Engineer: What surface does this minibinder cover on its target, the DUF2542 family protein from Enterobacterales?

The target sequence: MDYEMVALSCTTYIMAVWMLLHGIRGAQTGVIVESRKGSPVKDYYYRGNIGFYVNVFFYIVGGTFTVGISTCFLMKGLGYW

The starting binder: SKELLKEIIKIIIILLLIEQFYQMFEQAKPEPPPPPEPPGEEALIESILTKIEIMIQNIIIFILVMIMEELEKEQ

Backbone model:
């Protein structure tokens, strides 16, 4: 068992879960809050704004992609590859 | 040497992971009062690019893992 690979998979899973939960929470509450890089300003996307649906979509897609990558790392660490 | 290169690759992966968690931490910071108007197109484009950057970072990490494994085979 490759412990470094397993640790990597666990770390990337945490990021994936956060992305999915953030998108799902936003869809449930009706608001997505986004940070701008290097700024204390936050942008609020509410239901009815196309930016809300776009952000939810990208969080779900990005999170799902990261789950796929994390699964590949996990399988390699467990010796399946 | 191959041992040094493997350590450099591990450091690069760790730096990419730190960047990803830094972005996650920034989203979790306490919020100022919301602005009265919805964000403009530039803010939306920036938010989309941030998510694309995370996906690209994950692809880079995957490639670095493949390179590290190739180096291990040559030992």
């Amino acid at each position: 068992m490759d412990y470094e690979m397993v640790a990597l998979s666990c770390t990337t899973y945490i990021m994936a879960v956060w992305m999915l939960l953030h998108g799902i929470r936003g869809a449930q509450t009706g608001v997505i809050v986004e940070s701008r890089k290097g700024s204390p300003v936050k942008d609020y996307y509410y239901r009815g704004n196309i930016g809300f649906y776009v952000n939810v979509f990208f969080y779900i897609v990005g999170g799902t992609f990261t789950v796929g990558i994390s699964t590949c790392f996990l399988m390699k660490g467990l010796g399946y590859w | 040497s191959k041992e040094l290169l493997k350590e450099i690759i591990k450091i690069i992966i760790i730096l990419l992971l730190i960047e990803q968690f830094y972005q996650m931490f920034e989203q979790a910071k306490p919020e100022p009062p919301p602005p009265p108007e919805p964000p403009g197109e530039e803010a939306l484009i920036e938010s989309i690019l941030t998510k694309i950057e995370i996906m690209i970072q994950n692809i880079i990490i995957f490639i670095l893992v493949m390179i590290m494994e190739e180096l291990e085979k040559e030992q």

Analyst: Its two helices lie against a largely hydrophobic helical face, while its proline-rich loop runs along the target's strands. All structures and outcomes here are computed predictions about the interface, not measurements.

Engineer: Would the binder replacements Pro38Ile, Lys51Arg and Met66Arg help or hurt the interaction?

Analyst: Neither, by prediction. Arg51 keeps lysine's salt bridge to target Glu34 but loses its hydrogen bond to Asn55. Arg66 gives up methionine's contact with target Lys76, and position 38 stays peripheral. The start remains the working design.

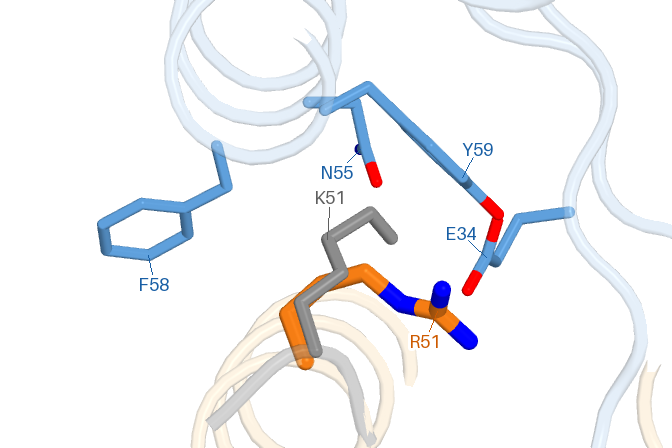
Lys51Arg beside target Glu34, Asn55, Phe58 and Tyr59, with the old side chain gray, the new one orange and the target blue. These views use one predicted model apiece and draw its polar contacts as dashes; a bond that most other predictions lack is treated as absent in the text.

Engineer: Before I order Pro32Glu with Ile59Lys, do they hurt binding?

Analyst: No, they're predicted to be essentially neutral, and we leave them out. Position 32 trades a backbone hydrogen bond to target Tyr44 for contact with Pro40. Lys59 only grazes target Phe65, where isoleucine rested.

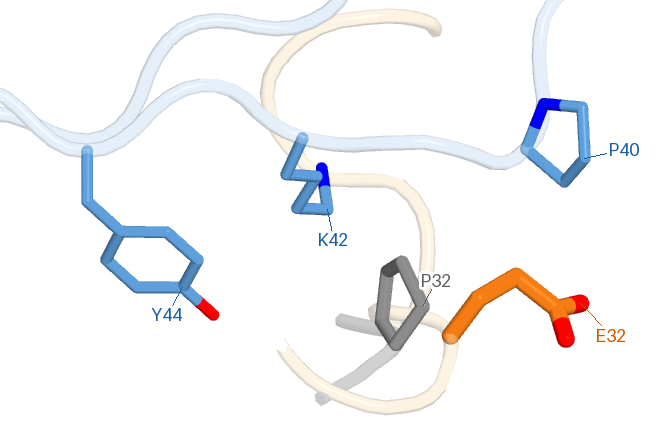
Pro32Glu near target Pro40, Lys42 and Tyr44.

Engineer: Will Glu26Asn and Lys29Arg let the binder engage more strongly?

Analyst: No, about as strongly in the model, so neither stays. Asn26 retains the backbone hydrogen bond to target Ser35 but not to Lys42. Arg29 brings its positive charge near that same lysine, with little apparent net cost.

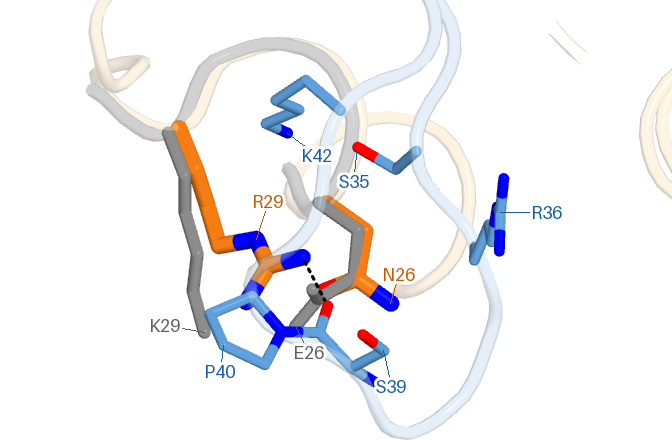
Glu26Asn and Lys29Arg near target Ser35, Arg36 and Lys42.

Engineer: Would Glu31Arg, Leu44His and Glu69Arg help or hurt?

Analyst: Hurt, the prediction says, and we drop them. This variant has no reliable placement, so its contacts are unknown. Originally, Glu31 touches target Val33, Leu44 nestles against Tyr45, Gly51 and Val54, and Glu69 pairs with Lys76. A more polar residue in that hydrophobic spot or the reversed charge at 69 could be responsible.

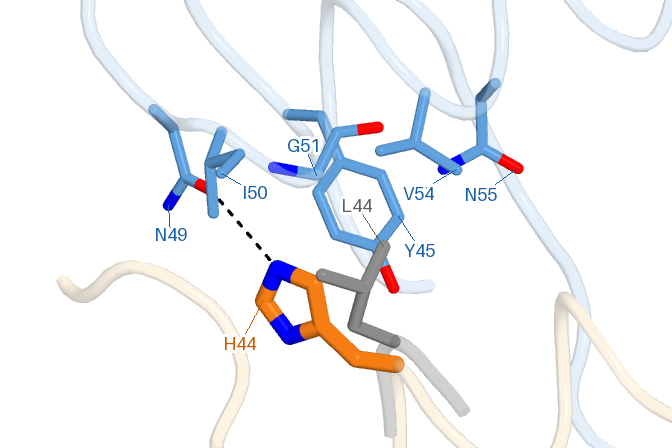
Leu44His with target Tyr45, Gly51 and Val54.

Engineer: Does binding suffer with Glu26Thr and Pro35Ser?

Analyst: No, predicted binding is about level, and the working design stands. Thr26 keeps both hydrogen bonds to target Ser35 and Lys42, which use its backbone and so needn't depend on the side chain. Binder Ser35 largely loses proline's contact with target Tyr44.

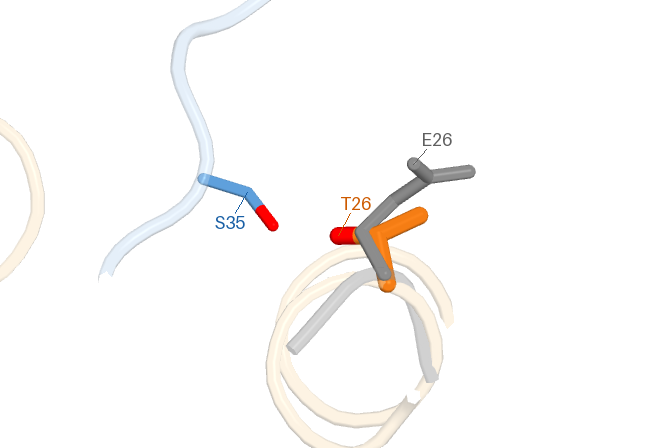
Glu26Thr beside target Ser35.

Engineer: Will Lys2Leu and Glu31Pro strengthen the engagement?

Analyst: No, it's expected to stay similar, so we pass. Position 2 has no lasting target contact either way. Pro31 exchanges glutamate's contact with target Val33 for contact with Lys42 and a backbone hydrogen bond to Tyr44.

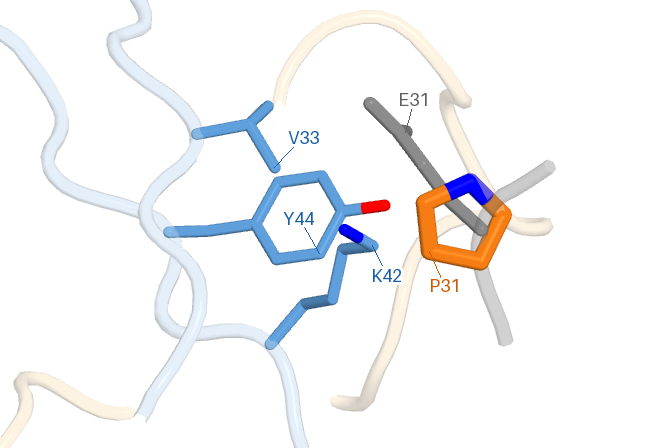
Glu31Pro near target Val33, Lys42 and Tyr44.

Engineer: Do Pro38Leu and Thr50Asn help or hurt?

Analyst: Neither, really, in the model, and they aren't kept. Leu38 just brushes target Asn49, as proline does. Asn50 skims target Ser35 and Lys37, where threonine has no stable contact. Both seem too marginal here to matter.

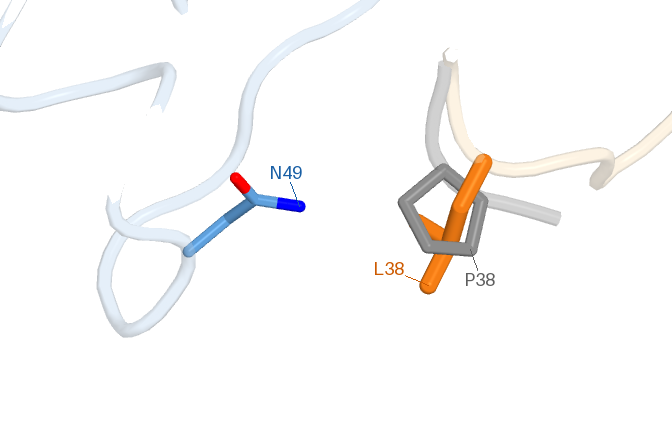
Pro38Leu near target Asn49.

Engineer: Before I order Lys29Ala with Pro39Gly, do they cost us binding?

Analyst: No, the computed effect is about neutral, so nothing carries forward. Glycine loses most of the proline ring's contact with target Asp43, Tyr44 and Tyr45. Position 29 goes from grazing target Lys42 to a backbone hydrogen bond with it, which may compensate.

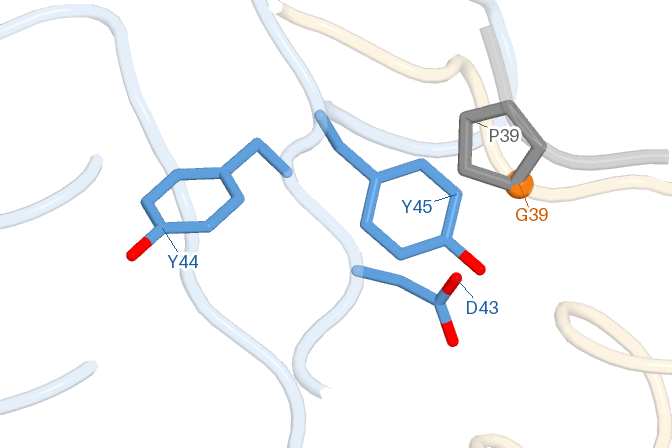
Pro39Gly beside target Asp43, Tyr44 and Tyr45.

Engineer: Will Glu53Gln and Asn58Tyr give a stronger hold?

Analyst: No, the predicted hold is much the same, and we set them aside. Uncharged Gln53 forfeits the salt bridge to target Lys37. Tyr58 swaps a hydrogen bond to target Thr66 for broader contact with Thr12, Met15 and Thr66. The effects may cancel.

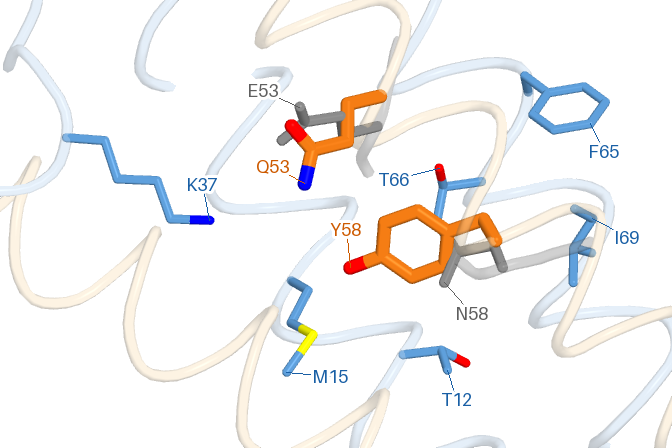
Asn58Tyr and Glu53Gln with target Thr12, Met15, Lys37 and Thr66.

Engineer: Would Gln20Ser, Glu26Thr and Ala43Arg help or hurt?

Analyst: They're predicted to hurt and are discarded. The binder's position becomes too uncertain to read contacts. Thr26 is tolerated in an earlier variant, so I suspect the others: serine may not reach target Met15 as Gln20 does, and arginine puts bulk and positive charge where alanine sits near target Arg36.

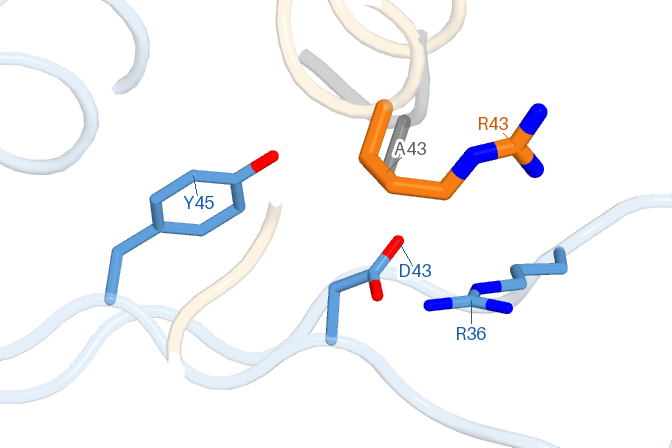
Ala43Arg with target Arg36, Asp43 and Tyr45.

Engineer: Do Pro32Glu, Pro33Glu and Lys51Pro hurt binding?

Analyst: No, they're actually predicted to help, and this becomes the working design. Neither glutamate holds a target contact, and position 32 loses its bond to target Tyr44. Pro51 stays against target Phe58 and Tyr59 but gives up lysine's bonds to Glu34 and Asn55. Binder Ile52 and Phe62 gain contacts with target Phe58 and Ile69. Proline usually strains a helix, so it might reseat this one, but the contacts don't settle which replacement helps.

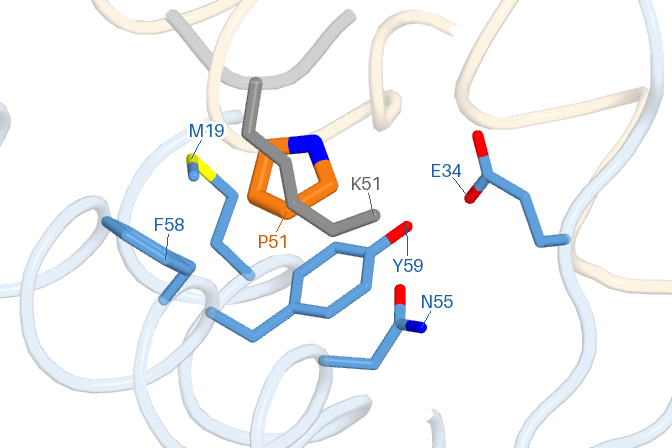
Lys51Pro among target Glu34, Asn55, Phe58 and Tyr59.

Engineer: Will Met66Glu let the binder engage more strongly?

Analyst: Yes, far more strongly by prediction, so it joins the working design. Methionine by now only grazes target Lys76, whereas glutamate forms a salt bridge with it. Charge complementarity is the likely reason, consistent with arginine finding no partner here earlier. Binder Gln27 and Lys29 also gain hydrogen bonds.

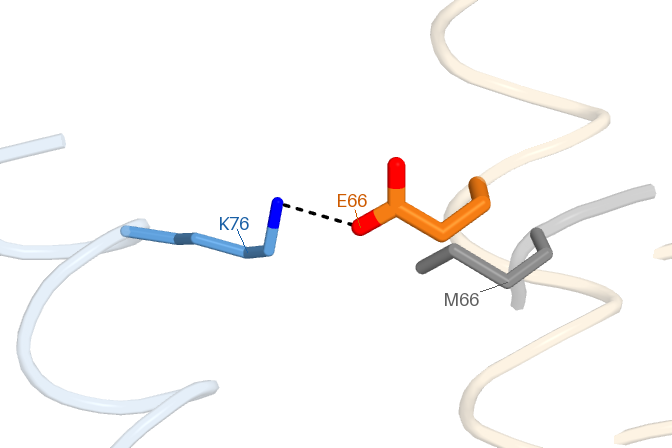
Met66Glu beside target Lys76.

Engineer: Would Glu41Pro and Ser47Gln help or hurt?

Analyst: Help, in the model, and both enter the working design. Position 41 stays clear of the target. Gln47 gives up serine's hydrogen bond to target Asn55, but its longer side chain bonds to Asp43, Tyr45 and the backbone of Ser35. That network plausibly explains the gain, though Pro41 could contribute by stiffening the helix's start.

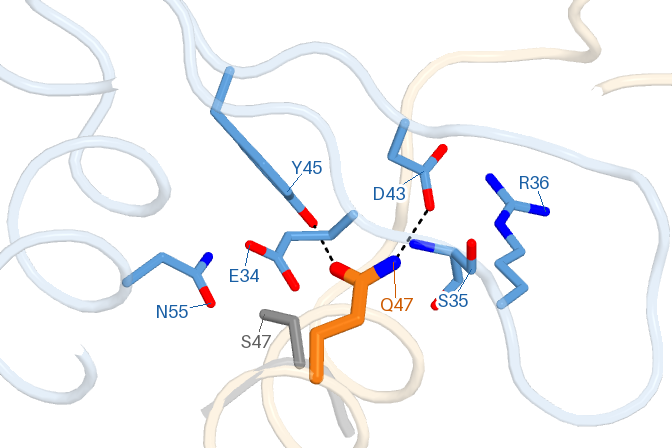
Ser47Gln among target Glu34, Ser35, Asp43, Tyr45 and Asn55.

Engineer: Before I order Pro51Val, does it hurt binding?

Analyst: Yes, predicted binding suffers greatly, so proline stays. Valine touches the same target residues, Phe58 and Tyr59, so local contacts don't explain it. Elsewhere, binder Gln20 and Phe21 lose target Met15, and Gln27 loses a bond to Ser35. Perhaps proline shapes the helix in a way this working design depends on.

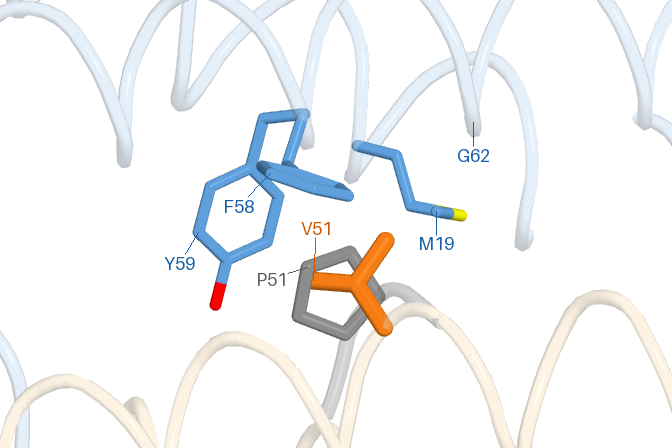
Pro51Val beside target Phe58 and Tyr59.

Engineer: Will Ala28Phe and Ile59Val tighten the interaction?

Analyst: No, it's modelled as about equal, and neither is adopted. Phe28 reaches target Trp18, where alanine only skims Lys42, and the smaller Val59 still meets target Phe65. Binder Gln27 loses a backbone bond to target Ser35, possibly offsetting the added aromatic contact.

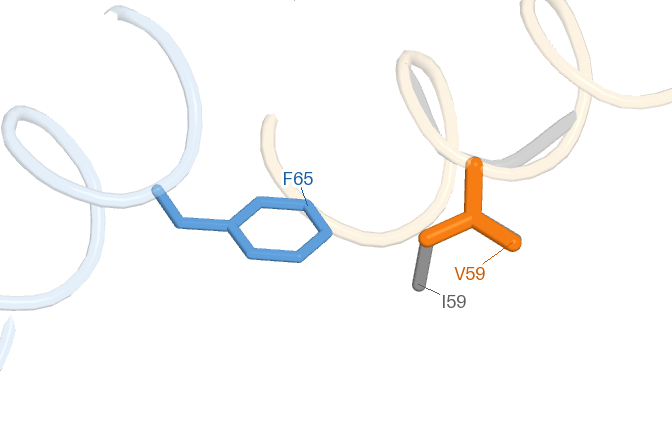
Ile59Val beside target Phe65.

Engineer: Would Glu33Ala, Gln47Leu and Asn58Asp help or hurt?

Analyst: Hurt badly, by prediction, so the working design is unchanged. Leucine's side chain cannot hydrogen-bond, and position 47 loses its whole network with target Ser35, Asp43 and Tyr45. Ala33 sheds only faint contacts, and Asp58 keeps the bond to target Thr66. Leu47 is the likeliest cause, though it isn't isolated.

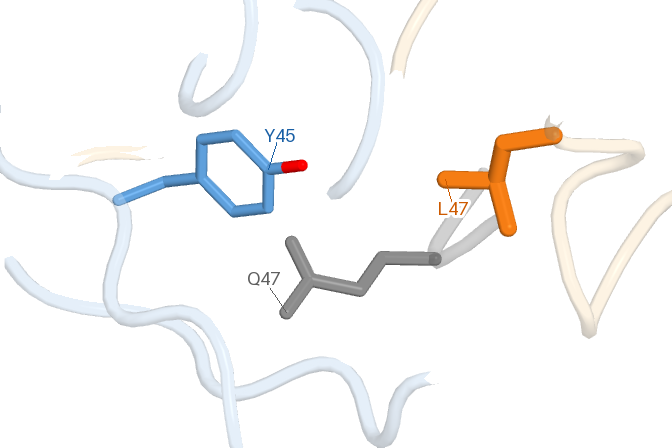
Gln47Leu near target Tyr45, with the old binder laid onto the new pose.

Engineer: Does Gln20Asn hurt binding?

Analyst: Yes, predicted binding weakens, and glutamine stays. The shorter asparagine still touches target Met15, but binder Leu44, Ile48 and Asn58 lose contacts with target Val54, Asn55 and Thr66, respectively. Shortening may shift how the binder sits, an inference compatible with the earlier Ser20 variant.

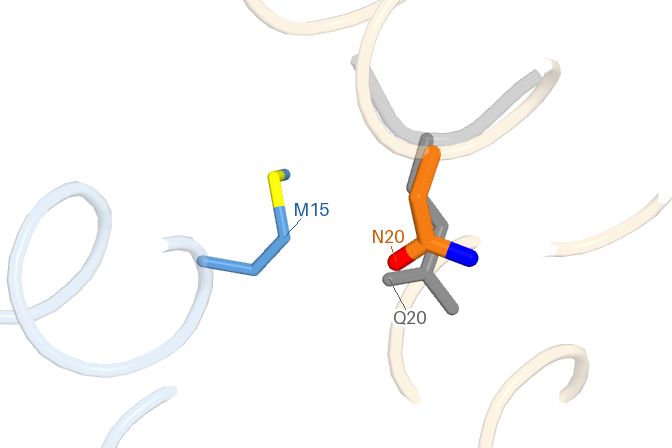
Gln20Asn beside target Met15.

Engineer: Which design comes out best?

Analyst: The one carrying Pro32Glu, Pro33Glu, Glu41Pro, Ser47Gln, Lys51Pro and Met66Glu. It is predicted to bind far better than the start, with a confidently modelled interface.

Its sequence: SKELLKEIIKIIIILLLIEQFYQMFEQAKPEEEPPPEPPGPEALIEQILTPIEIMIQNIIIFILVEIMEELEKEQ

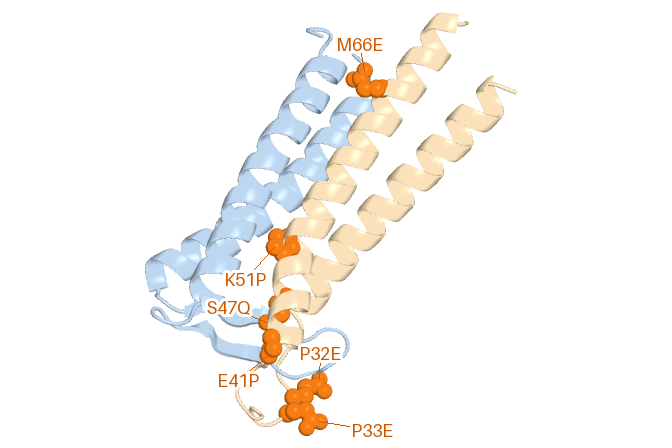
The final complex, with the target pale blue, the binder pale orange and side chains that differ from the start as orange spheres.

Engineer: So what does this target want from a binder?

Analyst: The predictions favor a hydrophobic core with well-placed polar partners around it. Binder Leu17, Phe21 and Met24 cover target Leu8, Thr11, Met15 and Trp18, while Leu44, Ile48, Met55 and Phe62 follow target Val54, Phe58, Phe65 and Phe73. Target Lys76 favors acidic partners, most clearly binder Glu66, alongside Glu69. Binder Gln27 and Gln47 supply hydrogen bonds around the target's strands. Position 20 prefers glutamine's length, and position 51 strongly prefers proline to valine.

Avoid shortening residue 20 and, less certainly since those replacements come in groups, leucine at 47, histidine at 44 and arginine at 43 or 69. Binder positions 26 and 38 look tolerant, but the replacements tried there bring no predicted gain.